# Redesigning a minibinder for an Apibacter GT2 family glycosyltransferase

Target sequence: MKNNIFAIIVIYNGMQKHWIQKCFESLLKSSLKINIIAIDNVSTDGSVEFIKKNYPIVDLIENQSNEGFGKANNIGIKRAYEKGADYFFLLNQDAWVQERTVEVLIKNSINHPDYGILSPLHMNGEGSLIDQGFYNCINPFKSRKLYSVLSTHKTTEEVIFNFDFVPAACWLLPKKTIERVGGFNPTFYHYAEDDNYTHRMRFHSMKVGVVPSVHVYHDREERSPHVYFDALLTKYKRKVLLDISNPLLKGNRILVEYRLLLSDLFKAFLFLDLKSGKLVLNKFMILIKLKEKEILKNKKISEKEGMNFL

Starting minibinder: MKKTKKEKLIERLKELYKEGFELYDFLINNDDADTDDYIKFFLLMIEYFSTYEEYMKEIEKEDDDDDDD

Predicted starting complex, target first:
Amino acid sequence: MKNNIFAIIVIYNGMQKHWIQKCFESLLKSSLKINIIAIDNVSTDGSVEFIKKNYPIVDLIENQSNEGFGKANNIGIKRAYEKGADYFFLLNQDAWVQERTVEVLIKNSINHPDYGILSPLHMNGEGSLIDQGFYNCINPFKSRKLYSVLSTHKTTEEVIFNFDFVPAACWLLPKKTIERVGGFNPTFYHYAEDDNYTHRMRFHSMKVGVVPSVHVYHDREERSPHVYFDALLTKYKRKVLLDISNPLLKGNRILVEYRLLLSDLFKAFLFLDLKSGKLVLNKFMILIKLKEKEILKNKKISEKEGMNFL
Amino acid sequence: MKKTKKEKLIERLKELYKEGFELYDFLINNDDADTDDYIKFFLLMIEYFSTYEEYMKEIEKEDDDDDDD
């Protein structure tokens, strides 16, 4: 059985905390041979030079501008496909895997052909806690069975659980996923491109699986959120883009967003509530600035099977 | 007789209030309303809240002027 495996890693200022070194070394120590494609999004911290000097076997693509996470991965996915990849392993530059992680994920992909994305259990960089972003996806209310096998130490390599979403920090994609769904939707420059991808994958009747017997370690920097309207409005825009791009949702989703704002705005108008009114009007400004034709075009592309956006 | 700034602002607020109710009523009773119809209402509300804010500033100026007595 031929397993041509390509890891695809987006690089952006990855010299901190030895991220690139830990990430690449874990792939080079894998139980299966993994070909590495790195896509640099115009790093300024010496990442490119470090990779060229220390990892000459890595296929390094240097972008001319920062393309964001989704487009950068699409470049790597396309190159891997042209080189005959059977499996596409998307891995963040700040993440690293166990020796057998990719092997066990591939075995599960073969045994469960209805899964289009397979993920290990995500741990923090130290391996002491489940990664917070991943924990939010697999909390006890979503998967009692997963929690039970973790709590009873009964995670065998054959165990896989279905979820609606897992973060793209570590995704194994079999070739059929690329051929049926394609790449990331360019509507999403930063954030939510992985949510959209799983919406599209489910629209095309494929599942997301978690294999808890193997791990990825993800070393996130702690960040304080900006504490004012920009954070709230950023979340609103992200939600709107996801909803209007989601092929699982029917109807005129843009019109629905205006309808959702109408009652809040009228209430602010009736009660002369300037604060609430200004918030709703800022959300309105986000809606009228959307590139509606482009967003809807990409949604329509997403509804057909194919190597979309690649 | 020329109208004061305060008087012009309240007259505009009355117009905007009436138009706001009419557009809202149209939107909630018309299944055929499109995004342009909604945009008209939201633009009207931008002017309404801006005009209201300016009117409140005029009221504060009158109160401050009277306090000197």

All structures and binding outcomes described here were computed, and none was measured.

## Tyr24Leu + Phe41Trp + Tyr52Leu

This variant ranked far lower than the starting design. Originally, binder Tyr24 lay against target Leu262 and Phe266, Phe41 against target Leu262 and Leu265, and Tyr52 against target Leu272. Removing two aromatic rings while enlarging another may have spoiled this hydrophobic fit, but no reliable bound structure emerged to show how.

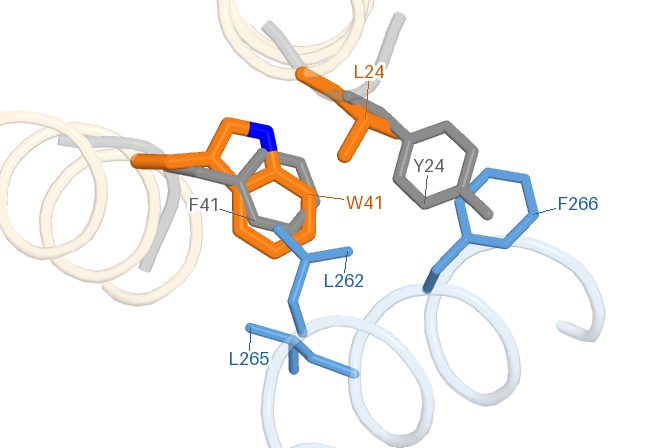
Phe41Trp and Tyr24Leu near target Leu262, Leu265 and Phe266, with old side chains gray, new ones orange and target residues blue. Dashes in these pictures mark polar contacts in a single prediction; the text follows the consensus of the predictions, so the two can differ.

## Ala33Val + Tyr38Glu + Ile39Val

These replacements were predicted to impair binding severely. Binder Ala33, in a loop, had only grazed the target, whereas Ile39 met target Tyr258, Phe284 and Ile288. Binder Tyr38 had covered target Leu255, Tyr258, Arg259 and Leu262, hydrogen bonding to the arginine. Glutamate would put a charge on that largely nonpolar surface, though the uncertain model could not single out a cause.

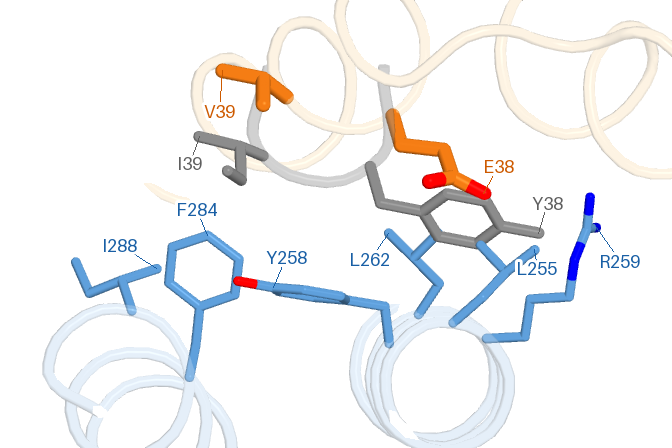
Tyr38Glu and Ile39Val beside target Leu255, Tyr258, Arg259, Leu262, Phe284 and Ile288.

## Phe42Gln

The modelled interface deteriorated sharply with Phe42Gln, leaving no dependable placement for the binder. On the binder's second helix, Phe42 had nestled among target Tyr258, Leu261, Leu265 and Phe284. A smaller, polar amide was probably a poor substitute for a ring in such greasy surroundings.

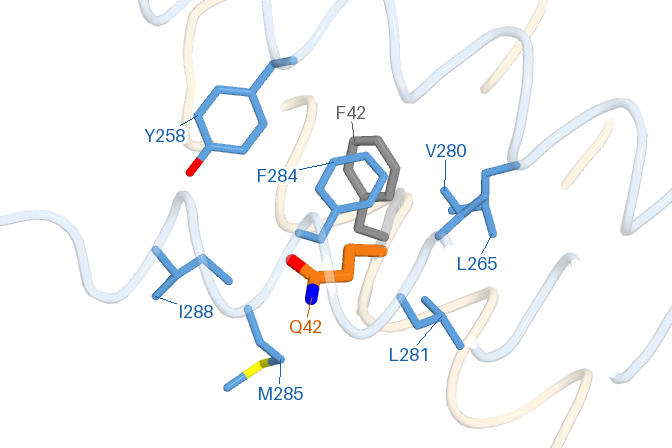
Phe42Gln among target Tyr258, Leu265, Leu281 and Phe284.

## Thr35Lys

Thr35Lys was predicted to improve binding. Early in the second helix, the binder's threonine had touched target Leu255 and Tyr258. Lysine gave up Leu255, kept Tyr258 and formed a salt bridge with target Glu292, suggesting that its reach and positive charge suited this spot. The variant became the baseline, the design against which further changes were compared.

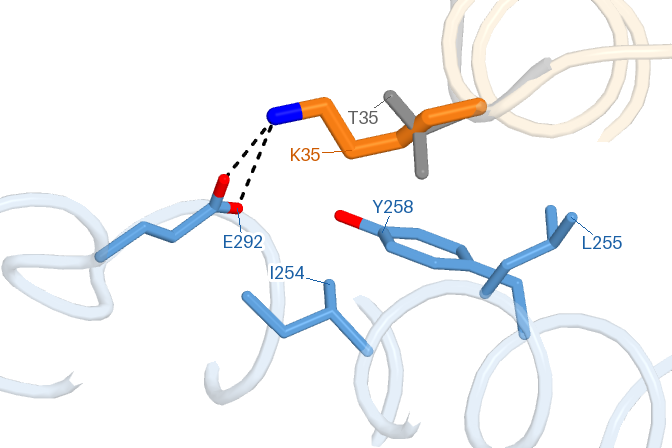
Thr35Lys with target Leu255, Tyr258 and Glu292.

## Tyr17Arg

Tyr17Arg outperformed the baseline in silico and was carried forward. Like the tyrosine before it, this arginine on the binder's first helix rested against target Phe269, but it also hydrogen bonded to that residue's backbone. Adding a polar anchor while preserving the packing likely explained the gain.

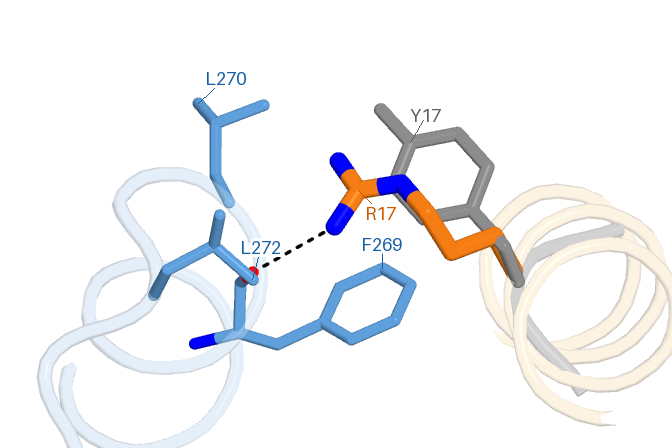
Tyr17Arg next to target Phe269, Leu270 and Leu272.

## Leu16Thr + Phe42Leu + Tyr52Trp

This combination was predicted to be very harmful. Binder Leu16 had scarcely reached target Phe269, while Phe42 occupied the hydrophobic patch around target Leu265 and Tyr52 met target Leu272. Leucine may have underfilled the patch, or tryptophan crowded its neighbor; without a trustworthy complex, the cause stayed open.

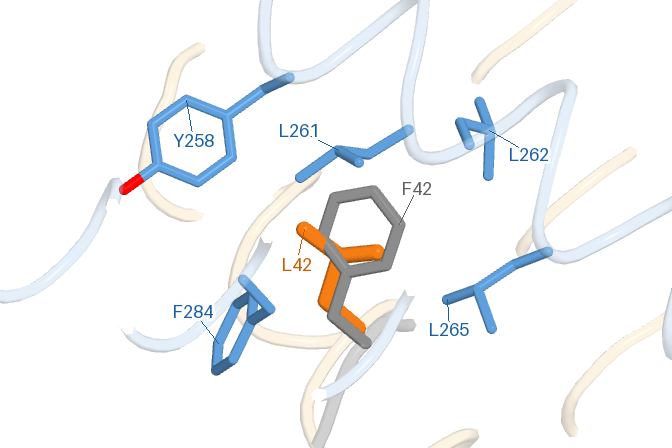
Phe42Leu amid target Tyr258, Leu261, Leu262, Leu265 and Phe284.

## Phe42Tyr

Phe42Tyr was predicted to be harmless but ranked about level with the baseline, so it was not kept. The binder's tyrosine preserved phenylalanine's contacts, added target Leu262 and hydrogen bonded to the backbone of target Tyr258 and Leu262. Those bonds may only have repaid the cost of burying a hydroxyl.

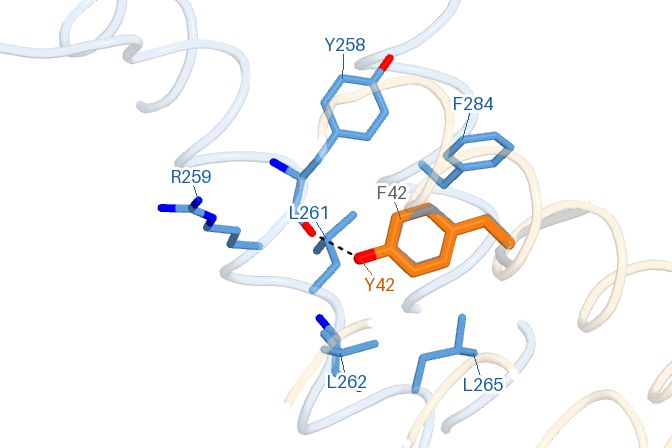
Phe42Tyr with target Tyr258, Leu261, Leu262, Leu265 and Phe284.

## Ile28Val

The ranking hardly moved with Ile28Val, and the baseline stood. Both side chains merely brushed target Leu262 from the binder's first helix, so losing a methyl group presumably mattered little.

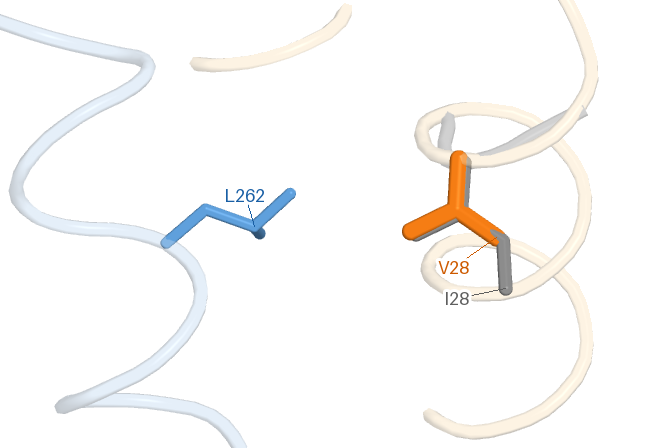
Ile28Val near target Leu262.

## Leu27Ile + Phe42Tyr + Ile46Lys

The modelled interface improved with this trio, which became the new baseline. Binder Ile27 kept leucine's contact with target Leu262. Tyr42 sat differently this time, leaving target Tyr258, Leu261 and Leu265 to lie against Leu281, Phe284, Met285 and Ile288. Binder Ile46 had packed against target Leu281 and Phe284, but Lys46 only skimmed Leu281.

Elsewhere, binder Phe41 gained target Phe266 and Phe49 gained target Leu281, while binder Ile39 lost target Tyr258 and Phe284, and Leu43 also lost Phe284. Since Phe42Tyr alone had been neutral, the benefit apparently needed at least one accompanying replacement. Perhaps the flexible lysine made room for the ring.

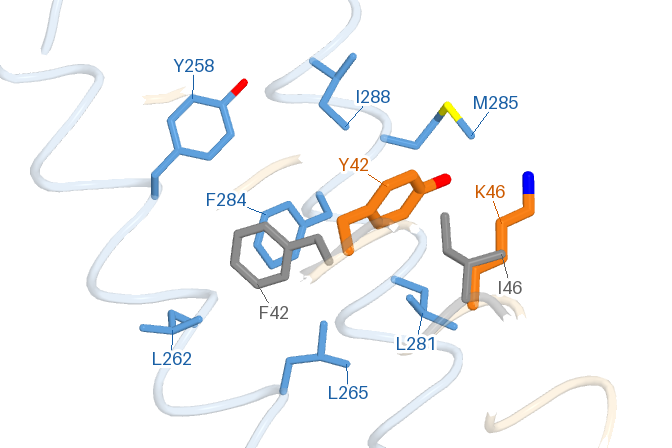
Phe42Tyr and Ile46Lys with target Tyr258, Leu265, Leu281, Phe284, Met285 and Ile288.

## Arg17Trp + Lys35Met + Phe49Leu

This variant underperformed badly in silico and yielded no convincing bound arrangement. Methionine could not reproduce binder Lys35's salt bridge, and tryptophan was unlikely to mimic Arg17's hydrogen bond. Leucine also shrank binder Phe49, which had spanned target Ala268, Phe269, Leu274, Gly277 and Leu281. Any of these could have contributed.

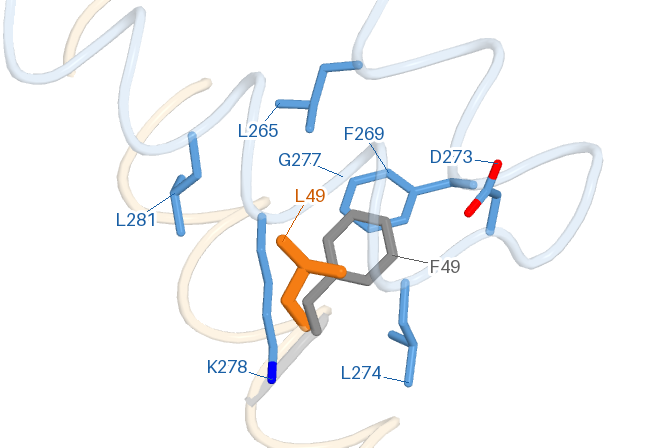
Phe49Leu near target Phe269, Leu274, Gly277 and Leu281.

## Ile10Leu + Asp34Thr + Phe41Tyr

Together these left predicted binding essentially unchanged, and none was adopted. Binder positions 10 and 34 made no consistent target contact before or after. Binder Tyr41 met target Leu262, Leu265 and Phe266 just as phenylalanine had, suggesting that a hydroxyl fitted there without adding much.

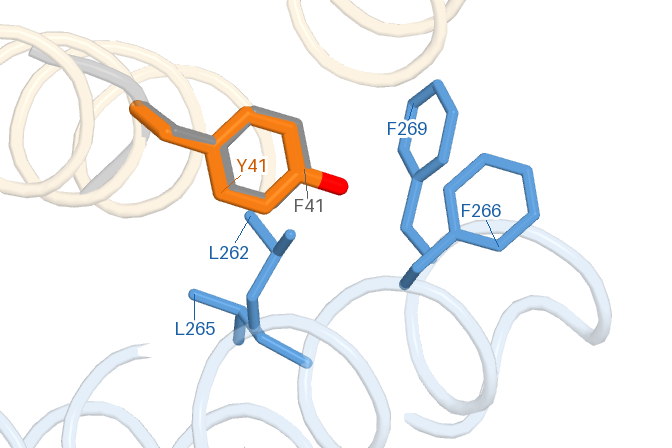
Phe41Tyr against target Leu262, Leu265 and Phe266.

## Lys35Glu + Phe49Asn + Glu53Arg

Predicted binding suffered greatly with this set, and the binder's position became uncertain. Binder Lys35 had paired with target Glu292, and binder Glu53 with target Lys278, so both reversals would bring like charges together. Asparagine also replaced binder Phe49's broad hydrophobic face with a small polar group. These possible penalties could not be separated.

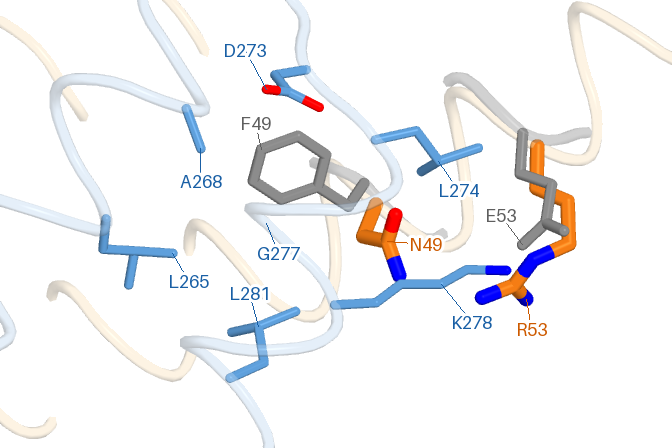
Phe49Asn and Glu53Arg overlaid on the earlier design's pose, near target Leu274, Gly277, Lys278 and Leu281.

## Tyr24Ile

On its own, Tyr24Ile ranked much lower than the baseline. The binder's isoleucine still touched target Leu262 and Phe266, yet binder Arg17 lost its hydrogen bond to target Phe269, and binder Phe49 lost target Leu281. The tyrosine's broad ring may have helped seat the whole binder.

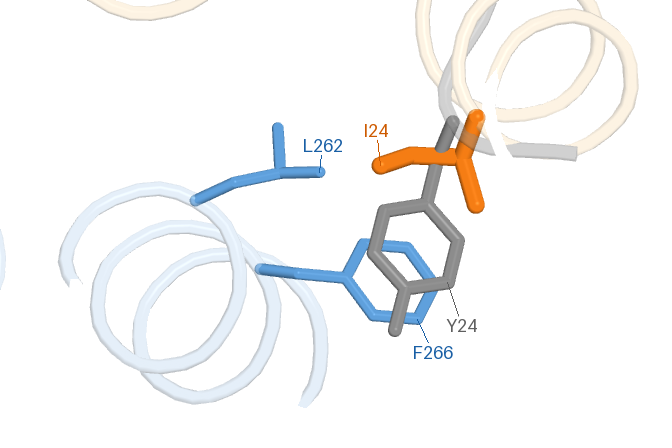
Tyr24Ile beside target Leu262 and Phe266.

## Phe41Arg + Tyr42Lys + Phe49Leu

The modelled interface deteriorated drastically with these replacements, and no credible complex remained. Binder Phe41, Tyr42 and Phe49 had all covered hydrophobic target surface, including Leu265, Phe284 and Leu274, respectively. Trading their rings for two positive charges and a smaller leucine probably undermined that packing.

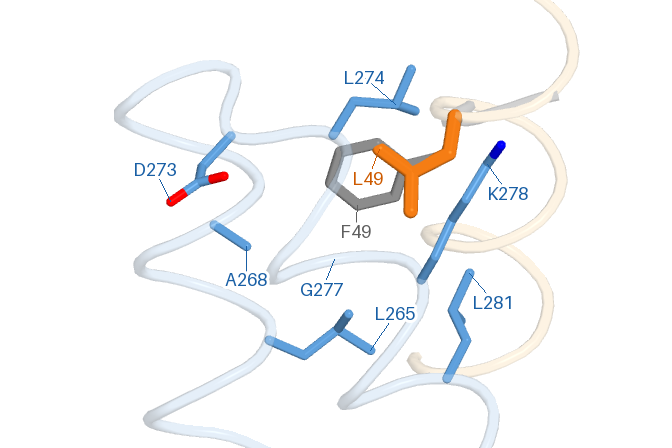
Phe49Leu superimposed on the earlier design's pose, near target Ala268, Leu274, Gly277 and Leu281.

## The final design

The best design combined Tyr17Arg + Leu27Ile + Thr35Lys + Phe42Tyr + Ile46Lys. It ranked far higher than the starting minibinder, and its interface was predicted with confidence.

Final sequence: MKKTKKEKLIERLKELRKEGFELYDFIINNDDADKDDYIKFYLLMKEYFSTYEEYMKEIEKEDDDDDDD

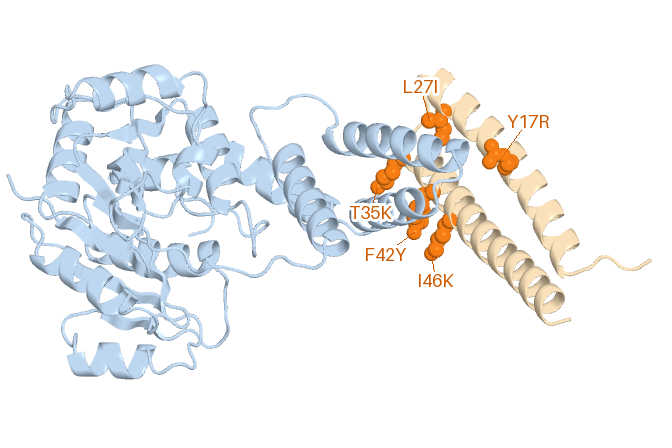
The whole final complex, with the target pale blue, the binder pale orange and side chains that differ from the start as orange spheres.

## What this target wants from a binder

The predictions favored a broad, largely aromatic face against the target's hydrophobic helices. Binder Phe21, Tyr24, Tyr38, Phe41, Met45, Tyr48, Phe49 and Tyr52 covered the stretch from target Leu255 to Leu281, with Tyr42 against the patch around Phe284. Single replacements supported tyrosine at binder position 24 and either phenylalanine or tyrosine at 42. Evidence for rings at 38, 41, 49 and 52 came from combined changes, and positions 21, 45 and 48 were never varied.

Around that core, the models favored long, positive side chains with specific partners: binder Arg17 for the backbone of target Phe269, and binder Lys35 for target Glu292. Binder Glu53 supplied a negative partner for target Lys278, though it was not tested alone. Ile27 and Lys46 were favored only together with Tyr42.

The predictions argued against isoleucine at binder position 24 and glutamine at 42, and more tentatively against shrinking or charging the other core rings or reversing the salt bridges. Conservative changes at positions with little target contact offered no predicted gain.